User: Which surface of the target does this nanobody cover? The target is an HTH marR-type domain-containing protein from Microbacterium.

Target sequence: MSTSSVPPPGDQVYAGLQRTDLRRSMSRFVDWATDIRLRRQIMKDCSFPSDNLIEFLVVNHLAFNGPMRPVDLANALSQSKTNISKVLKRVEEIGLIDRRSTDDDGRGVLVVLTAHGAQVGARIVARVGHDIDSVFELWDEEDVETLQRLMARLVSDLDAASIVRGRIAR

Starting nanobody: QVKLEESGGGLVQAGGSLRLSCAASGRTFGIILMGWFRQTPGKERELVAAIYPEVNIPHYADSVKGRFTISRDNAKSTVYLQMNSLKPEDTAVYYCAAILRGAFRVYWGPGTQVTVSS

A model of the two together, with the target as the first chain:
Amino acid sequence: MSTSSVPPPGDQVYAGLQRTDLRRSMSRFVDWATDIRLRRQIMKDCSFPSDNLIEFLVVNHLAFNGPMRPVDLANALSQSKTNISKVLKRVEEIGLIDRRSTDDDGRGVLVVLTAHGAQVGARIVARVGHDIDSVFELWDEEDVETLQRLMARLVSDLDAASIVRGRIAR
Amino acid sequence: QVKLEESGGGLVQAGGSLRLSCAASGRTFGIILMGWFRQTPGKERELVAAIYPEVNIPHYADSVKGRFTISRDNAKSTVYLQMNSLKPEDTAVYYCAAILRGAFRVYWGPGTQVTVSS
């Protein structure tokens, strides 16, 4: 049975179906992006030097985003101050991160990758990039470019909306 | 896309100096890390020195601290590696690398050979 048994003449049913499909696709993308099993596979394939997921995510965030304050890492990883402090100590002990003072007031602290941490981080970046490239391998380049433009617009509109600002509160 | 080109490699005697340059061109907006890796045959590339351009924080492998200095010229999107007191153990192909925020890719230069004779 098609959708034509109920809807009025015209196009409103198709618009509603398209929005429902978009919501479903967005949900599935979020599920994929946050899948713990995917992250553990990446840890294994990159020979990450521990089996602790949160330690991996610290290095992952620093590799993709650059230096971060400890509070910003805690927020990004949904960890308490106490938990992030323990994790950072462990990651520092295995030689992957260091702490540096900022120039501004000497009291600001940034977590940075060490030389060894940057080497591990480069492996993570390359592995994630390879996976993404392989997803688009059979796509027309025009379609990839269109997706890039539409995703950039979507992110911009989300950043402008109070919902995104409320959720990404500093 | 970012393109990296190294220069300055060559042959030098132990105790000598070389200066490597890496010029970045193309979409250089958002570079969060630039640096130098080196590779000897049969080994994984190892990081030698890196700099976080936004905060101007350099990092060095322990084996080169005090001998190598990384610096940048953001106006030219260029990173330099001054290598002093070179040792035969520093012999390797040196690769410039960059990571851009959110790019999910390590950009590599083609590499430049550094050979330190005893």
């Amino acid at each position: 049975m098609s959708t034509s048994s109920v809807p009025p003449p015209g196009d409103q049913v198709y618009a509603g179906l398209q929005r429902t499909d978009l919501r479903r696709s967005m949900s599935r993308f979020v599920d994929w992006a946050t899948d713990i099993r995917l992250r553990r596979q990446i840890m294994k394939d990159c020979s990450f030097p521990s089996d602790n997921l949160i330690e991996f995510l610290v290095v992952n965030h620093l590799a993709f985003n650059g230096p971060m304050r400890p509070v910003d890492l805690a927020n990004a990883l949904s960890q308490s101050k106490t938990n992030i402090s323990k994790v950072l100590k462990r990651v520092e002990e295995i030689g992957l991160i260091d702490r540096r003072s900022t120039d501004d007031d000497g009291r600001g602290v940034l977590v940075v990758l060490t030389a060894h941490g940057a080497q591990v981080g480069a492996r993570i970046v390359a592995r994630v990039g390879h996976d993404i490239d392989s997803v688009f391998e059979l796509w027309d380049e025009e379609d990839v470019e269109t997706l890039q433009r539409l995703m950039a617009r979507l992110v911009s509109d989300l950043d402008a909306a109070s919902i995104v600002r409320g959720r990404i509160a500093r | 896309q970012v393109k990296l080109e190294e220069s300055g490699g060559g042959l030098v005697q132990a105790g000598g100096s070389l200066r490597l340059s890496c010029a970045a061109s193309g979409r250089t907006f958002g570079i969060i890390l630039m640096g130098w890796f080196r590779q000897t045959p049969g080994k994984e590339r190892e990081l030698v020195a890196a700099i976080y351009p936004e905060v101007n924080i350099p990092h060095y492998a322990d084996s080169v601290k005090g001998r190598f200095t990384i610096s940048r010229d953001n106006a030219k999107s260029t990173v330099y590696l001054q290598m002093n007191s070179l040792k035969p153990e520093d012999t390797a192909v040196y690769y410039c690398a960059a990571i851009l925020r959110g790019a999910f890719r390590v950009y590599w230069g083609p590499g430049t050979q550094v050979t330190v004779s005893s």

Reply: It covers a helical face of the target running from A115 to D133, a patch from F64 to P67, and strands carrying R100, L110 and V112. Numbering is sequential along each chain, with no antibody scheme. All structures and outcomes here are computed, with binding judged from predicted interfaces rather than measured.

User: The first step pairs P58T with F104I in the binder. What happens?

Reply: P58 in CDR2 hydrogen-bonds through its backbone to target R100, and F104 in CDR3 rests against target F64, V128 and I132. Predicted affinity falls sharply. T58 keeps the bond, while I104 retains I132 but loses F64 and V128. That lost hydrophobic cover may be the cause, though the edits aren't separated. The starting sequence remains the working design, the baseline for each comparison.

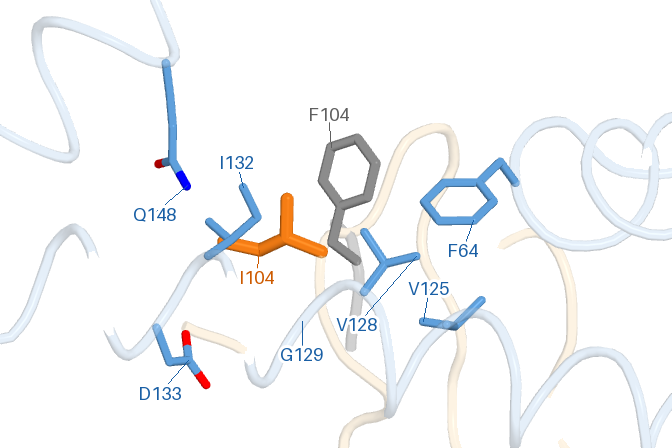
Binder F104I near target F64, V128 and I132, with the old side chain gray, the new one orange and target residues blue. These views use one predicted model apiece and draw its polar contacts as dashes; the text follows the consensus of the predictions, so the two can differ.

User: What about I57D with R101F?

Reply: Binder I57 in CDR2 leans on target R100, and binder R101 in CDR3 hydrogen-bonds to the backbone of target N65. The pair ranks far worse, with no reliable docking. Phenylalanine has no side-chain donor, and aspartate gives up nonpolar bulk, so either could be responsible.

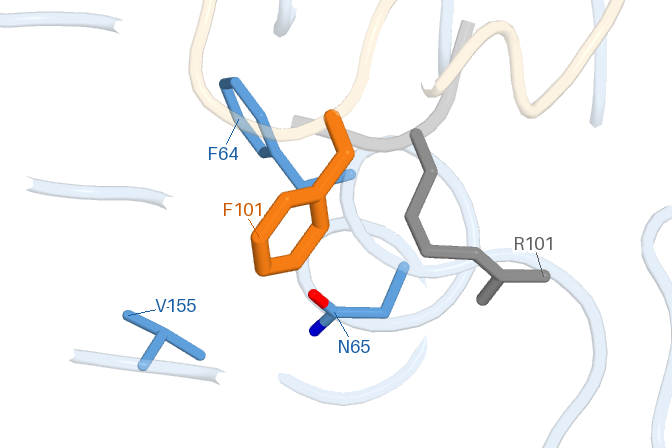
Binder R101F beside target F64 and N65.

User: And R27M, in CDR1?

Reply: Binder R27 makes no lasting contact with the target. The edit is expected to hurt. M27 makes none either, but binder I32 slips off target F64 and G66, and binder L47 off target A118. Any effect seems indirect, perhaps through loop shape.

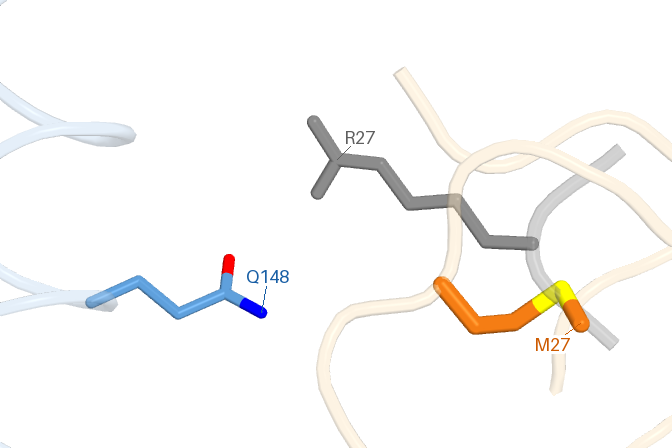
Binder R27M with target Q148.

User: How does I32M fare?

Reply: Binder I32 in CDR1 sits against target F64, N65 and G66. With methionine, predicted affinity is much lower, and the complex has no dependable pose. Both residues are hydrophobic, so this patch probably needs isoleucine's compact, branched shape.

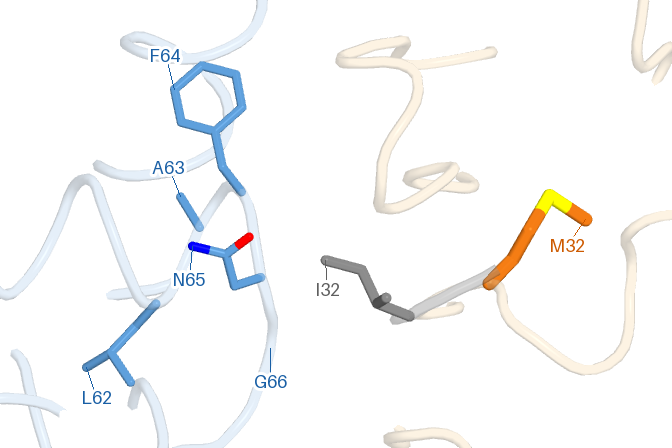
Binder I32M laid onto the earlier design's pose, near target F64, N65 and G66.

User: What do I57T and P58I do together?

Reply: Both original binder residues meet target R100, I57 by packing and P58 through its backbone. The variant is inferior by the score. T57 still touches R100, but I58 has no stable contact. Losing that backbone bond could matter, as could the smaller, more polar side chain at 57.

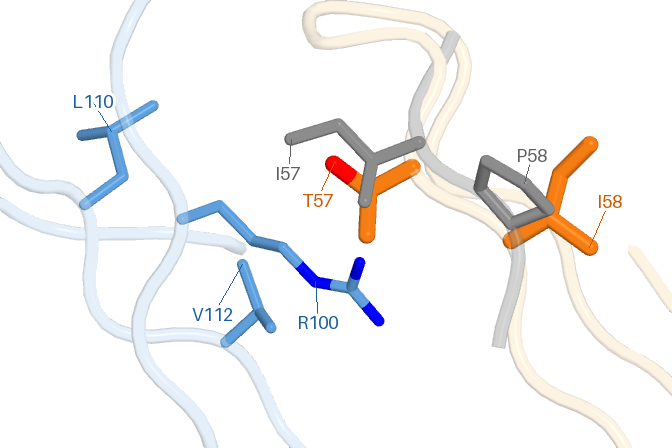
Binder I57T and P58I near target R100, L110 and V112.

User: Next is I99M, in CDR3.

Reply: Binder I99 only grazes target A63, A122 and V125. Predicted affinity rises, and I99M enters the working design. Methionine settles against A63 and A122, while binder H59 gains target T114 and A115. A longer, flexible side chain likely reaches the small alanines more easily, apparently outweighing contacts lost by binder I32 and F104.

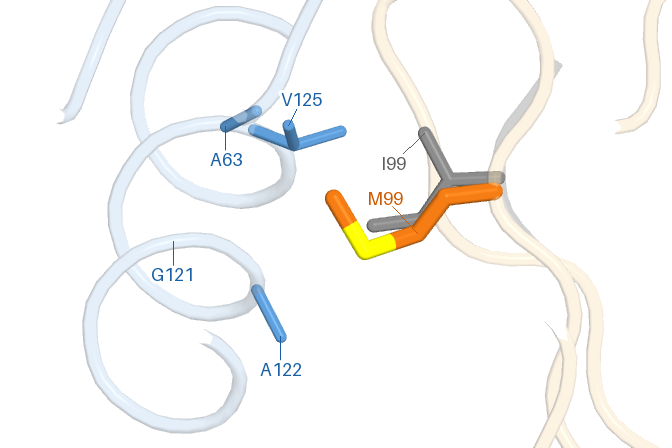
Binder I99M among target A63, G121, A122 and V125.

User: What about A103E, in the same loop?

Reply: Binder A103 lightly brushes target F64 and V125. This edit ranks better and is carried forward. Glutamate only skims F64 and forms no salt bridge with the target, so its own contacts don't explain the gain. Elsewhere, binder F37 picks up target Q119 and binder M99 reaches target V125, suggesting a small shift in seating.

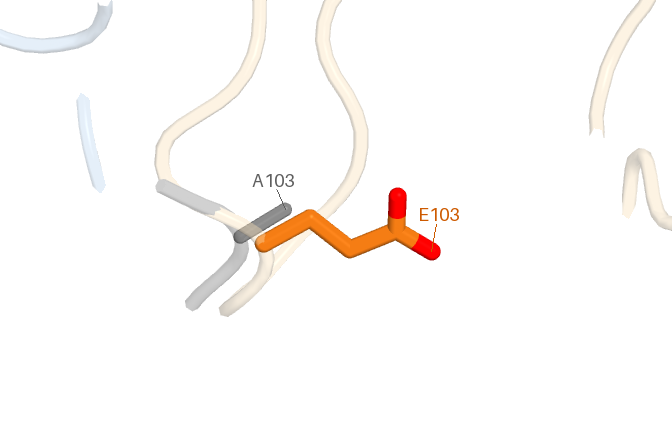
Binder A103E, with no target residue close enough to be drawn.

User: And G102N next door?

Reply: Binder G102 has just a glancing contact with target F64. Predicted affinity is about the same, so glycine stays. Asparagine lies against F64 and makes a backbone-to-backbone hydrogen bond with it, but extra contacts need not bring a net gain.

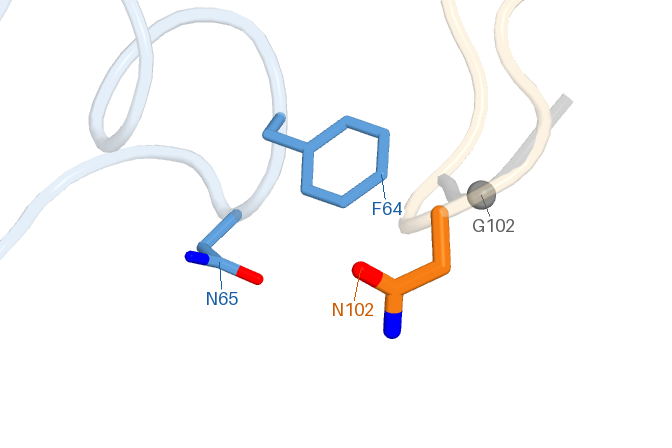
Binder G102N beside target F64 and N65.

User: How about M99F with R105Y?

Reply: In CDR3, M99 contacts target A63, A122 and V125, and R105 forms a salt bridge with target D133. Together the edits are expected to hurt. F99 trades A63 for target G121, while Y105 loses the salt bridge and scarcely reaches V125. A rigid ring at 99 or the missing charge could explain it.

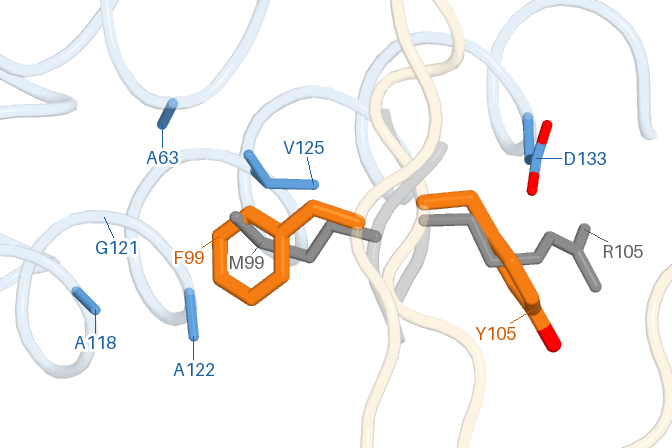
Binder M99F and R105Y near target A63, A122, V125 and D133.

User: Now P58T returns, this time with F104P.

Reply: In the working design, binder P58 is only just in touch with target R100, and binder F104 lies on target F64 and V128. Predicted affinity is higher, and both edits are kept. T58 makes the backbone bond to R100, and P104 contacts target F64, V128, G129 and I132. Binder H59 gains a bond to the backbone of target A115.

Proline may hold CDR3 in a shape that covers the patch isoleucine only partly reached. P58T appears in both pairs, which points toward position 104 as the difference, but the background has changed too, so neither edit earns sole credit.

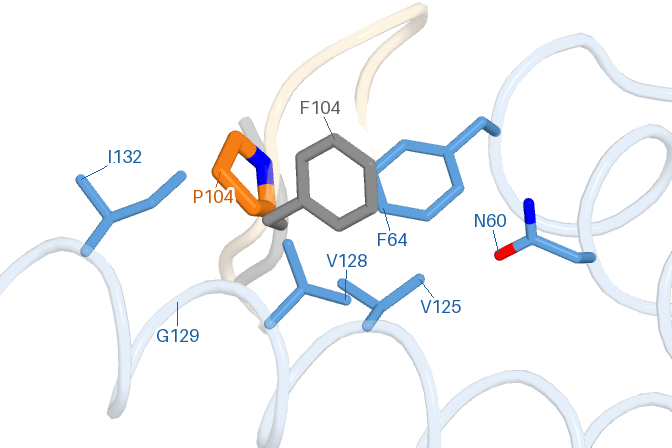
Binder F104P near target F64, V128, G129 and I132.

User: What does Y52F do?

Reply: Binder Y52 in CDR2 rests on target P67 and hydrogen-bonds to the backbone of target L113. Predicted affinity falls steeply, and no convincing complex emerges. The edit removes only the hydroxyl, so that bond is probably an important anchor.

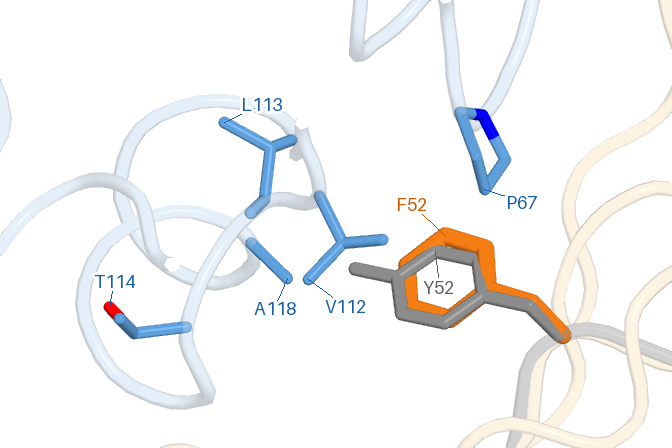
Binder Y52F laid onto the earlier design's pose, near target P67 and L113.

User: Back to position 102, with G102F?

Reply: Binder G102 now shares a backbone hydrogen bond with target F64. Phenylalanine ranks worse. It keeps that bond and adds contact with target N65, but binder H59 loses its bond to target A115. Since asparagine is tolerated here, the larger ring may nudge the binder out of position.

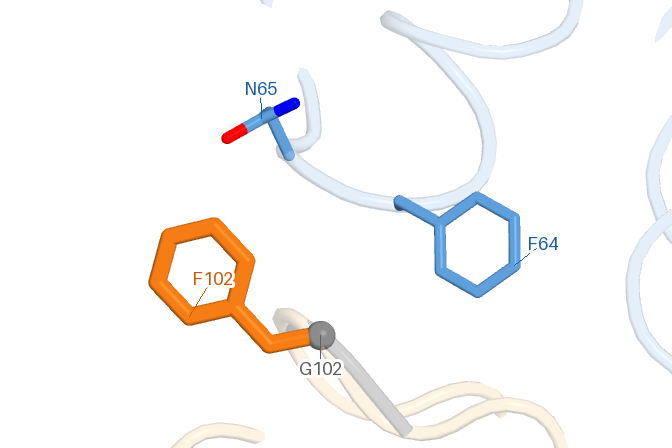
Binder G102F beside target F64 and N65.

User: And H59W with R105Y?

Reply: Binder H59 in CDR2 hydrogen-bonds to target D98 and the A115 backbone and touches target T114. Binder R105 by now only brushes target V125. The pair is far inferior by the score, and its placement is uncertain. Tryptophan may be too bulky for histidine's polar niche, but R105Y appears only in pairs that rank worse and could share the blame.

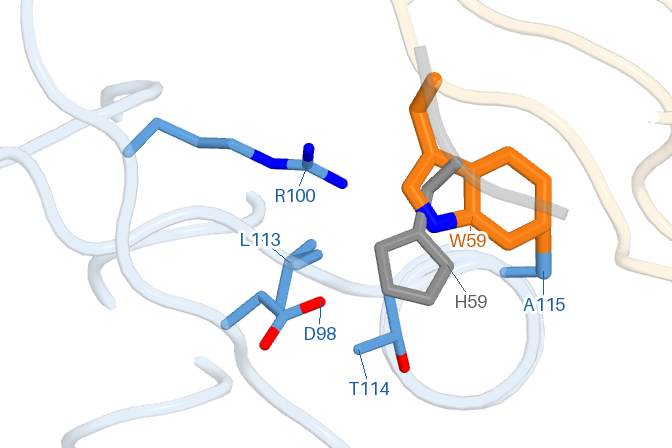
Binder H59W near target D98, T114 and A115.

User: What about L33S, in CDR1?

Reply: Binder L33 makes only faint contact with target A118. Serine is expected to hurt greatly, leaving no trustworthy pose. So faint a contact doesn't explain that. Leucine may instead support the binder's own loops, which a small polar residue could not do as well.

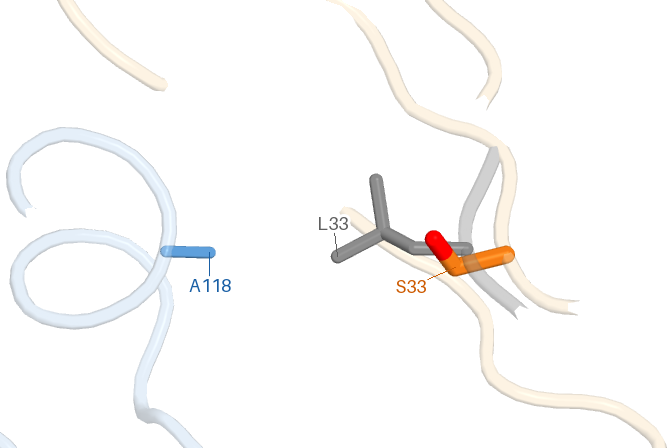
Binder L33S laid onto the earlier design's pose, near target A118.

User: And L33F together with T58P?

Reply: Binder L33 grazes target A118, and binder T58 holds the backbone bond to target R100. Predicted affinity is lower. F33 presses more fully on A118, but P58 loses the R100 bond, and binder H59 and M99 lose their links to target A115 and A63, respectively. The ring may crowd the site, or restoring proline may loosen CDR2.

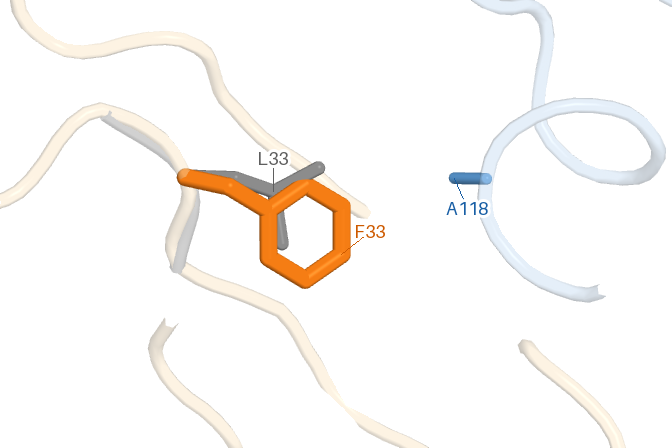
Binder L33F beside target A118.

User: How does V55P fare?

Reply: Binder V55 in CDR2 spans target P67 and L110. The variant ranks worse, so valine stays. Proline keeps L110 but loses P67, and binder H59 again loses its bond to target A115. Proline's constrained backbone probably reshapes this loop unfavorably.

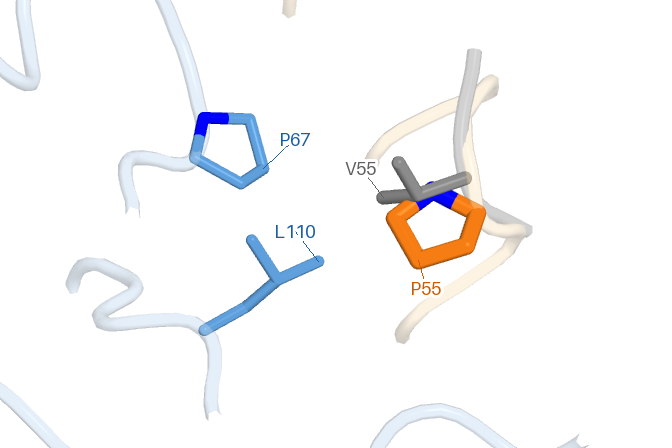
Binder V55P near target P67 and L110.

User: Which design is best overall, and what does this target want from a binder?

Reply: The best carries P58T, I99M, A103E and F104P. It ranks far better than the start, and its interface is predicted with confidence.

Final sequence: QVKLEESGGGLVQAGGSLRLSCAASGRTFGIILMGWFRQTPGKERELVAAIYPEVNITHYADSVKGRFTISRDNAKSTVYLQMNSLKPEDTAVYYCAAMLRGEPRVYWGPGTQVTVSS

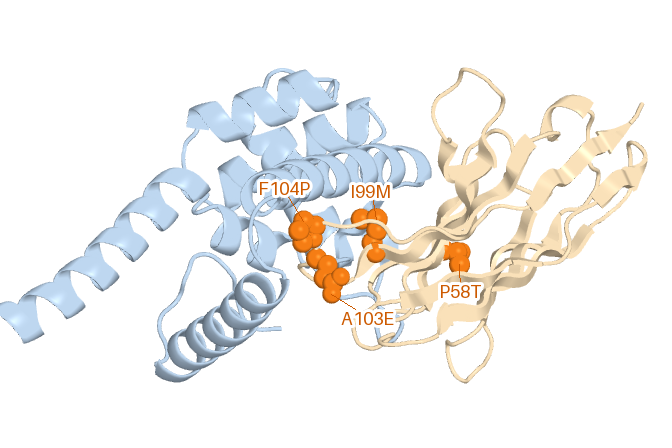
The whole final complex, with the target pale blue, the binder pale orange and side chains that differ from the start as orange spheres.

The predictions favor well-fitted nonpolar side chains. These are binder I32 on target F64 to G66, binder V55 on target P67 and L110, and binder M99 on target A63 and A122. Binder P104, adopted together with T58, covers the target patch from F64 to I132. Leucine at 33 and glutamate at 103 are also favored, for reasons their contacts leave unclear.

Polar anchors complete the fit. The clearest is the binder Y52 hydroxyl on the target L113 backbone. Binder H59 bonds to target D98 and A115, binder T58 to target R100, and binder R101 to target N65, though these positions are only edited in pairs. In the framework, binder E44 pairs with target R123, and binder F37 and L47 meet target Q119, all untested by edits.

The predictions argue against removing the Y52 hydroxyl, and against methionine at binder 27 or 32, serine at 33, proline at 55 and phenylalanine at 102. Aromatic replacements at 33, 59, 99, 101 and 105 also look unfavorable, though each comes with another edit. Shape and preserved hydrogen bonds appear to matter more here than added bulk.